Side-chain swaps in an antibody Fv directed at the endoribonuclease YbeY

The target was YbeY from a candidate division WOR-3 bacterium, possibly a single domain of the protein: MIKAMLPGRPLSQKLLKPTKKKVKVNIFGIKNGKLKKEITKLINQILKKEKIKTKELNLIICDDEFIKKLNRKFLKRNYPTDVLAFNFDKDFLGEIYVSKDQALKQAKEDKVKYTYRLKYLILHGLFHLLSYSHSEMERLIVKYL

The starting design was an antibody Fv: VH: EVQLVESGGGLVQPGGSLRLSCAASGLTLSSQFMRWVRQAPGKGLEWVSLITNSGVTDYADSVKGRFIISRHNSKNILYLQMNSLRAEDTAVYFCARLYGALGSDVWGQGTAVTVSA VL: DIQLTQSPSFLSASVGDRVTITCRASQGGLFEAAWYQQKPGRAPKLLIYAASNLASGVPSRFSGSGSGTVFTLTISSLQPEDFATYYCQQNYKFIATFGQGTKLEIK

The predicted pose of the binder on its target:
Amino acid sequence: MIKAMLPGRPLSQKLLKPTKKKVKVNIFGIKNGKLKKEITKLINQILKKEKIKTKELNLIICDDEFIKKLNRKFLKRNYPTDVLAFNFDKDFLGEIYVSKDQALKQAKEDKVKYTYRLKYLILHGLFHLLSYSHSEMERLIVKYL
Amino acid sequence: EVQLVESGGGLVQPGGSLRLSCAASGLTLSSQFMRWVRQAPGKGLEWVSLITNSGVTDYADSVKGRFIISRHNSKNILYLQMNSLRAEDTAVYFCARLYGALGSDVWGQGTAVTVSA
Amino acid sequence: DIQLTQSPSFLSASVGDRVTITCRASQGGLFEAAWYQQKPGRAPKLLIYAASNLASGVPSRFSGSGSGTVFTLTISSLQPEDFATYYCQQNYKFIATFGQGTKLEIK
């Protein structure tokens, strides 16, 4: 007896965008709520565009002293760096550490706003988590900013 | 779906050695920061050791030089080698996943270690 | 180097009560406190991370707040299953420090 000739789910369900699951971006070291929302939107836009399925990541804005100690302890380097990234797994993408001191210094050197340079460094860390090459990163960061 | 199961605890004499195991399922240990945390009878929680996803290790001062955290990536097992054991090492030992820099979201049920003559 | 002191160390309360537990750090850290619940003979369970974020599967009656050196855990309407010991914890450069614990007895 014939059975499964009924059509599948209604077309309206296929046309409706499913509830999008935003990636949770836990941001530390920034008190400005407007800036936090801007950074969260930017990261989510990029993860969606690059088709990255993850649930969460951490972003830590810190000073040179903090990031130097992390760099020394976990990467055995004794200099401050501007960005460190620790890649985890599919559901928890990782952690990005950015020195606000380096962001400020570089913003002054390049004559750009602090918030522009801060976002630049954040995206640099993000593309490290996504395993992009250095040359790809530089082009993509400018594109999204 | 994520599970951590500790084993290898038991009774051991002071100065002895013991190796704890933590078998993981539903997560890949080489992608995680993992820690050991212990709890002496009737006492609070005490951090013991950390291993990062890249294999960098760290230890509490009370166990440094005596305990070695390690993992076997293909078997997906975390280890704690405990040497030169002392009475104060008596505790339930938990393995846990470090949730980034924020805390531990997945814990095993623990394995008991008793150091007694 | 960070020490965490919880208050109170022991708390007795009735079902339906609002309960607040305080955690004080000897110095501020970049990372906010986490809170764990531990029932006798069981592993700790993460309740709150980053001072105020509710962990997956944790009832909404639990909430956290605070920043800098002082953090609180609040249970808005105490339930019988909330009898447990509660620990605050702070990560500082991945080194974990736990508070001494607060034993909550429901009566």

The site combined a strand surface, including Lys24, Asn26, Phe28, Glu56, Asn58, Ile60, Phe86, Glu95 and Tyr97, with a helical stretch bearing Phe66, Lys69, Leu70, Lys73 and Phe74. A loop contributed Phe88, Asp89 and Phe92. Below, antibody residues are marked heavy or light and numbered sequentially along each chain, and unmarked residues belong to the target. All structures and binding outcomes were predicted by a model, and none was measured in an assay. Each candidate was built on the incumbent, the best design up to that point, and compared with it.

The first candidate carried light p.Phe31Lys in CDR-L1, where the phenylalanine lay against target Ile60, Phe66 and Tyr97. It ranked lower than the starting design. The model could not place it on the target with confidence, so no new contacts could be read. A flexible, charged side chain was probably a poor substitute for a ring in such nonpolar surroundings.

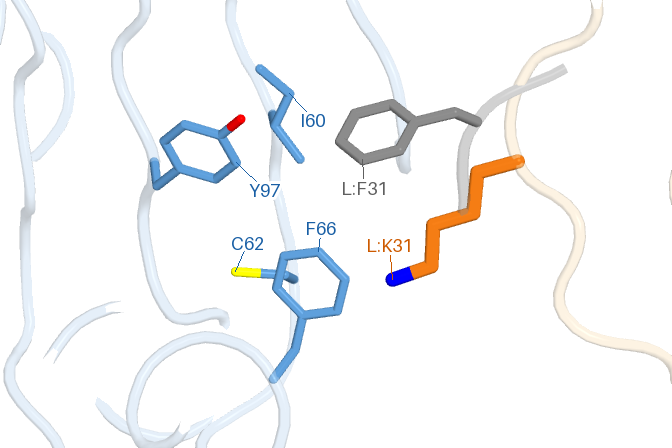
Light p.Phe31Lys laid onto the earlier design's pose near target Ile60, Phe66 and Tyr97, with the old side chain gray, the new one orange and target residues blue. Here and below, any dashes link polar atoms that lie close in one sampled model; the text goes by what most predictions agree on, which may be fewer bonds.

Heavy p.Leu50Arg + light p.Leu30Phe replaced two leucines, the heavy one in CDR-H2 touching target Phe74 and the light one in CDR-L1 touching Ile60 and Phe66. The predicted effect was negative, and the binding geometry became uncertain. Arginine may have brought charge to a greasy contact, or phenylalanine may have been too bulky, but the pairing left the cause open.

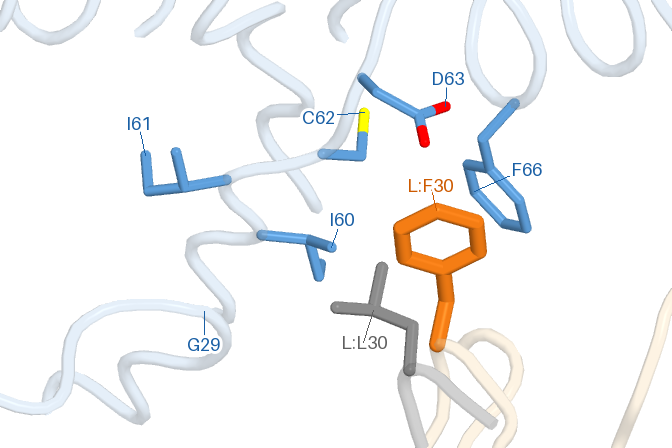
Light p.Leu30Phe near target Ile60, Cys62 and Phe66.

Two aromatic residues changed in heavy p.Phe33Tyr + light p.Phe94Ile. Heavy Phe33, in CDR-H1, rested on target Phe86 and Phe88, while light Phe94, in CDR-L3, met Leu70, Phe74 and Tyr97. This candidate ranked lower and yielded no reliable arrangement. Both swaps kept much of the original hydrophobicity, which suggested that at least one of these contacts was particular about shape or an added hydroxyl.

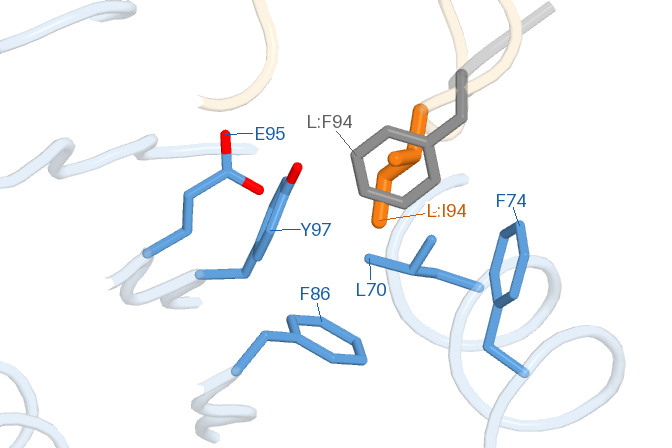
Light p.Phe94Ile among target Leu70, Phe74, Phe86 and Tyr97.

Heavy p.Tyr99Asp altered a CDR-H3 residue that leaned on target Phe92. The candidate ranked below the incumbent, with its position on the target unresolved. Aspartate had no ring to offer Phe92 and would have put a negative charge near Glu56, either of which could have explained the result.

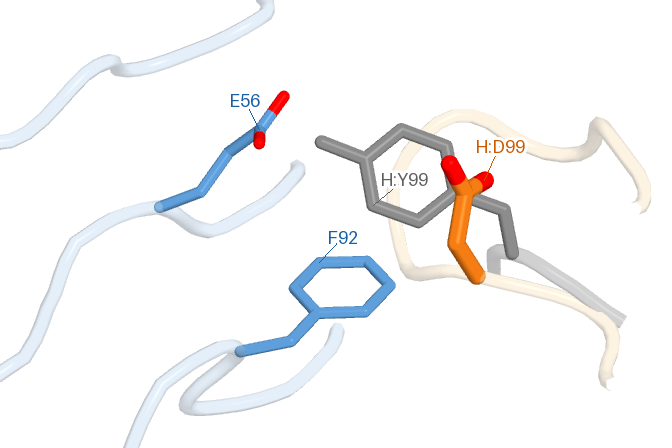
Heavy p.Tyr99Asp laid onto the earlier design's pose, beside target Glu56 and Phe92.

In heavy p.Gln32Ser + light p.Asn53Lys, the outgoing CDR-H1 glutamine had a hydrogen bond to target Asp89, whereas the CDR-L2 asparagine only grazed Lys24 and Asn26. The pair ranked higher and became the incumbent. Heavy Ser32 made no lasting contact, but light Lys53 formed a hydrogen bond to Asn26. The longer reach of lysine was a plausible source of the gain, although neither swap was tested alone.

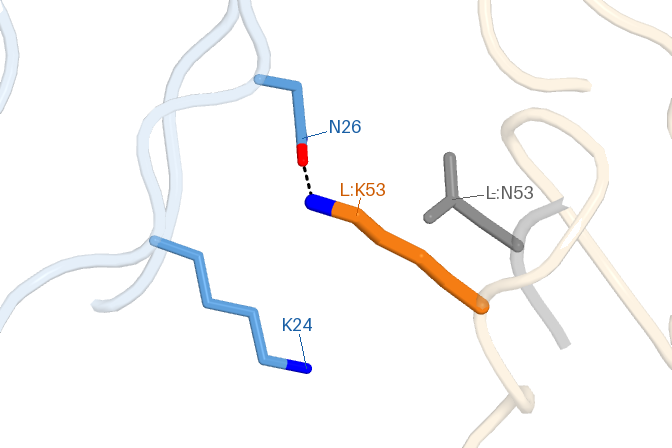
Light p.Asn53Lys beside target Lys24 and Asn26.

Light p.Tyr49Met changed a framework tyrosine that hydrogen-bonded to target Lys24 and Glu56 and also lay against Glu56. The predicted effect was strongly negative, and the model found no convincing placement. Methionine lacked both the flat ring and the hydroxyl, a donor and acceptor at once, that had apparently suited these oppositely charged residues.

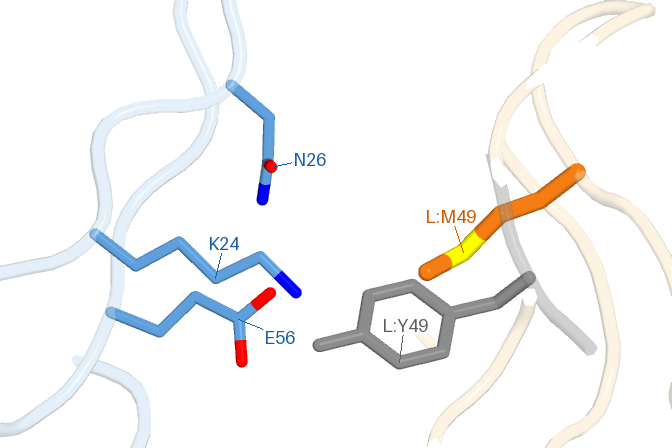
Light p.Tyr49Met near target Lys24, Asn26 and Glu56.

Next came heavy p.Leu102Lys in CDR-H3, where leucine pressed against target Phe28 and Asn58. It ranked far lower, without a trustworthy model of the complex. A long side chain ending in a full charge was probably hard to accommodate against this part of the strand surface.

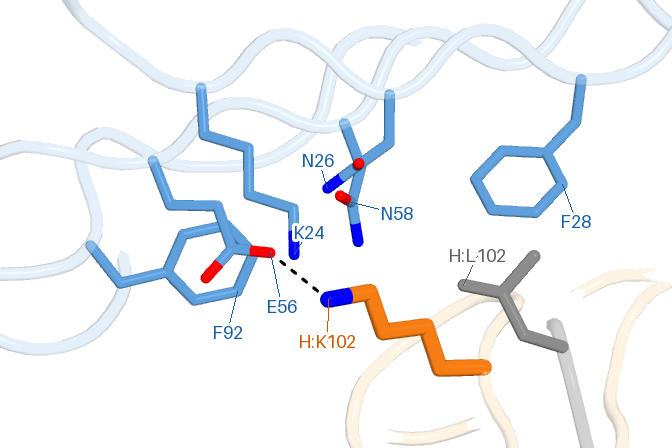
Heavy p.Leu102Lys with target Asn26, Phe28, Glu56 and Asn58.

Light p.Tyr49His returned to the framework tyrosine bonded to target Lys24 and Glu56. This candidate ranked lower. The histidine only brushed those residues, and the hydrogen bonds were gone. Although aromatic and polar, it seemed too short to do the work of the tyrosine hydroxyl.

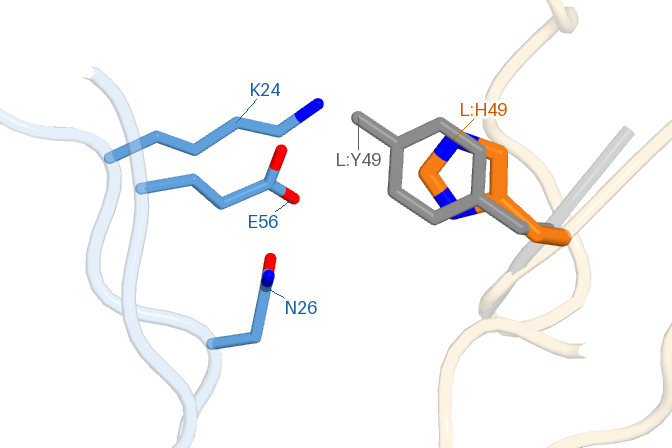
Light p.Tyr49His near target Lys24 and Glu56.

Light p.Lys53His replaced the recently introduced lysine that bonded to target Asn26. The predicted effect was negative. Histidine settled against Lys24 instead, while light Ala50 gained contact with Phe28 and light Lys93 lost contact with Leu70. As with the original asparagine, the shorter side chain made no bond to Asn26, supporting the idea that reach mattered here.

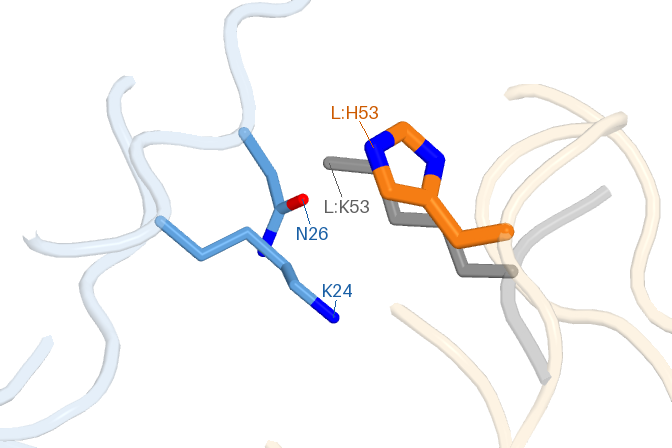
Light p.Lys53His beside target Lys24 and Asn26.

Heavy p.Leu98Ile exchanged isomers at a CDR-H3 position that scarcely reached target Phe88. The candidate ranked far below the incumbent and could not be positioned reliably. The contacts did not explain so large a loss. Branching closer to the backbone might have disturbed the shape of the loop.

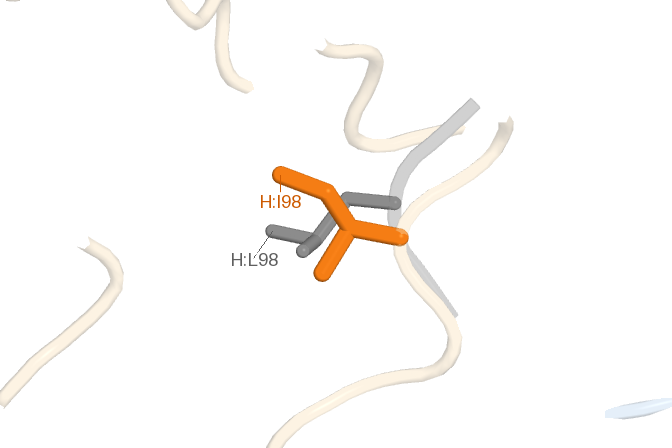
Heavy p.Leu98Ile, with no target residue close enough to be drawn.

With heavy p.Leu102Asn, the leucine against target Phe28 and Asn58 gave way to an amide of similar size. It ranked far higher and took over as the incumbent. Heavy Asn102 hydrogen-bonded to Asn58. Light Ala50 now touched Phe28 and light Lys53 lay against Asn26, though light Phe94 lost Leu70. A compact, neutral partner for the target's amide probably suited this spot better than either hydrocarbon or the long, charged lysine.

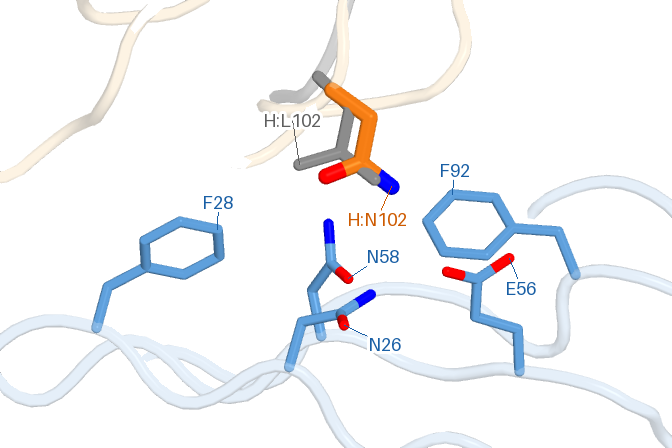
Heavy p.Leu102Asn with target Phe28 and Asn58.

Heavy p.Tyr99Lys + heavy p.Ala101Ser made two changes in CDR-H3. In the incumbent, the tyrosine bonded to target Glu56 and lay against it and Phe92, while the alanine touched Phe28 and bonded to Glu95 through its backbone. The predicted effect was strongly negative. Heavy Lys99 nevertheless formed a salt bridge with Glu56 and still touched Phe92. Heavy Ser101 kept the backbone bond and added hydrogen bonds to Glu95 and Tyr97, but lost Phe28, and heavy Phe33 lost Phe86. The new polar contacts apparently did not repay the lost packing and the cost of shedding water.

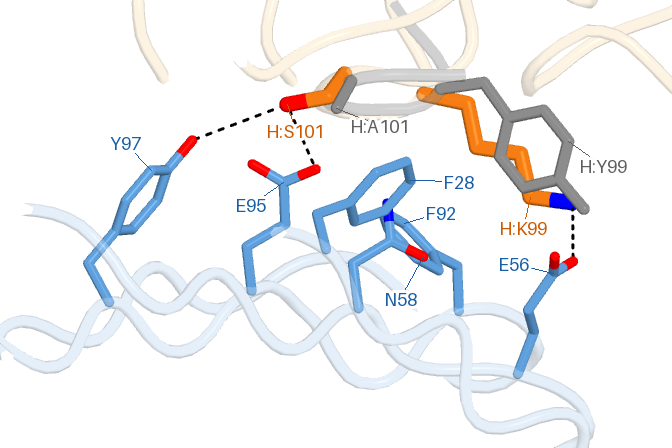
Heavy p.Tyr99Lys + heavy p.Ala101Ser near target Phe28, Glu56, Phe92, Glu95 and Tyr97.

Heavy p.Asn102Ile + light p.Phe94Leu removed the asparagine bonded to target Asn58 and the ring then touching Phe74, Phe86 and Tyr97. This candidate ranked far lower, and its placement was uncertain. Giving up the amide bond was a likely cost, and a second aliphatic residue at light 94 may again have fitted poorly among aromatic neighbors. Their shares could not be separated.

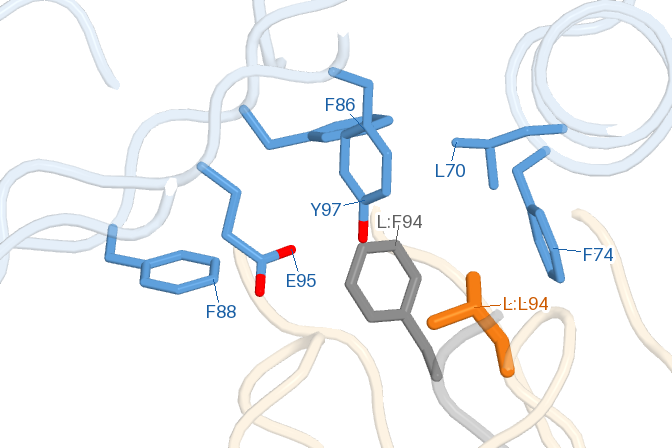
Light p.Phe94Leu among target Phe74, Phe86 and Tyr97.

Heavy p.Asn53Asp + heavy p.Ala101Ser changed a CDR-H2 asparagine bonded to the backbone of target Asn87, together with the alanine beside Phe28 and Glu95. The predicted effect was about neutral, and the incumbent stayed. Heavy Asp53 merely skimmed Asn87, heavy Ser101 again bonded to Glu95 and Tyr97, and light Phe31 gained contact with Tyr97. Gains and losses may have cancelled. Since serine was tolerated here, heavy p.Tyr99Lys became the likelier cause of the earlier large drop.

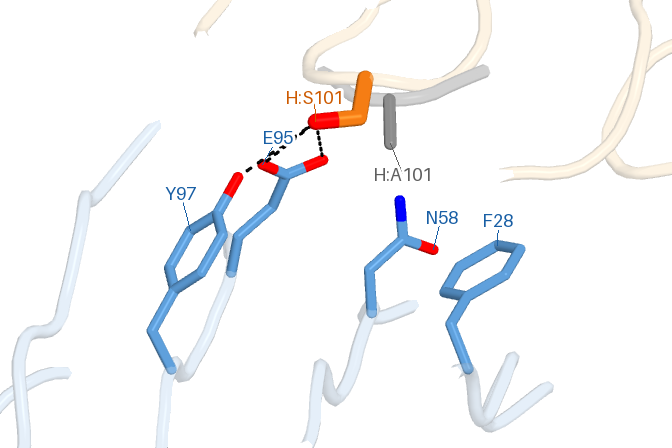
Heavy p.Ala101Ser near target Phe28, Glu95 and Tyr97.

Heavy p.Ala101Thr changed only the alanine that touched target Phe28 and made the backbone bond to Glu95. It ranked far lower. Threonine retained that bond, lay against Glu95 and added hydrogen bonds to Asn58 and Glu95, while light Phe94 picked up Phe88. Contact with Phe28 was lost, but serine had lost it too, so the contacts gave no clear explanation. The extra methyl branch may have crowded the loop.

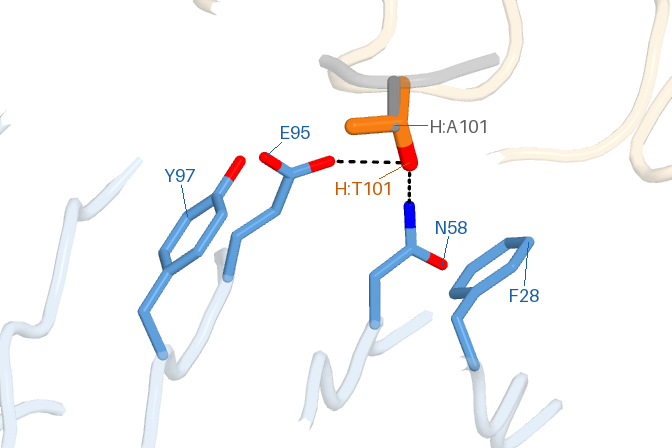
Heavy p.Ala101Thr near target Phe28, Asn58, Glu95 and Tyr97.

Light p.Lys93Leu replaced a CDR-L3 lysine lying along target Phe66, Lys69 and Leu70. The predicted effect was positive, making this the new incumbent. Leucine kept the same packing partners, and neighboring light Tyr92 gained a hydrogen bond to Lys69. The swap probably preserved the useful hydrocarbon contact while removing a positive charge that, in the starting design, had sat close to that of Lys69.

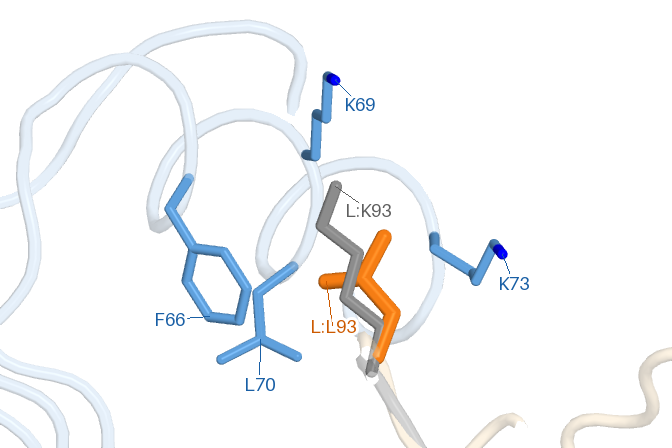
Light p.Lys93Leu against target Phe66, Lys69 and Leu70.

That candidate was the best overall, carrying heavy p.Gln32Ser + heavy p.Leu102Asn + light p.Asn53Lys + light p.Lys93Leu. It ranked far higher than the starting design, and its interface was predicted with confidence. Its sequence was: VH: EVQLVESGGGLVQPGGSLRLSCAASGLTLSSSFMRWVRQAPGKGLEWVSLITNSGVTDYADSVKGRFIISRHNSKNILYLQMNSLRAEDTAVYFCARLYGANGSDVWGQGTAVTVSA VL: DIQLTQSPSFLSASVGDRVTITCRASQGGLFEAAWYQQKPGRAPKLLIYAASKLASGVPSRFSGSGSGTVFTLTISSLQPEDFATYYCQQNYLFIATFGQGTKLEIK

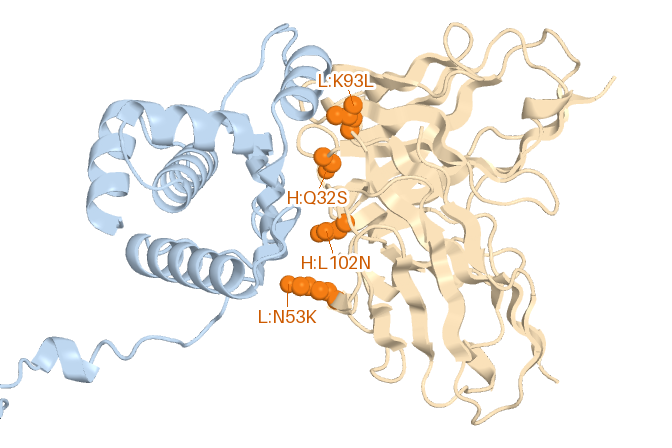
The whole final complex, with the target pale blue, the binder pale orange and the side chains that differ from the start as orange spheres.

Over the target's hydrophobic patches, the predictions favored phenylalanine at light 31 against Ile60 and Phe66, and uncharged leucine at light 93 beside Lys69. They also favored keeping heavy Phe33 and light Phe94 near Phe86, heavy Leu50 on Phe74 and light Leu30 on Phe66, although these were changed only in pairs. The salt bridges from heavy Asp58 to Lys73 and heavy Arg97 to Asp89 were present at both start and finish but went untested.

On the polar part of the strands, the predictions favored side chains of the appropriate length: asparagine at heavy 102 for Asn58, lysine at light 53 for Asn26, and tyrosines at light 49 and heavy 99 around Glu56. Heavy 98 was best left as leucine, and heavy 101 as a small residue. The changes to avoid were charge at light 31 or heavy 102, loss of either tyrosine, and branching next to the backbone in CDR-H3. Extra hydrogen bonds or a new salt bridge did not by themselves improve predicted binding.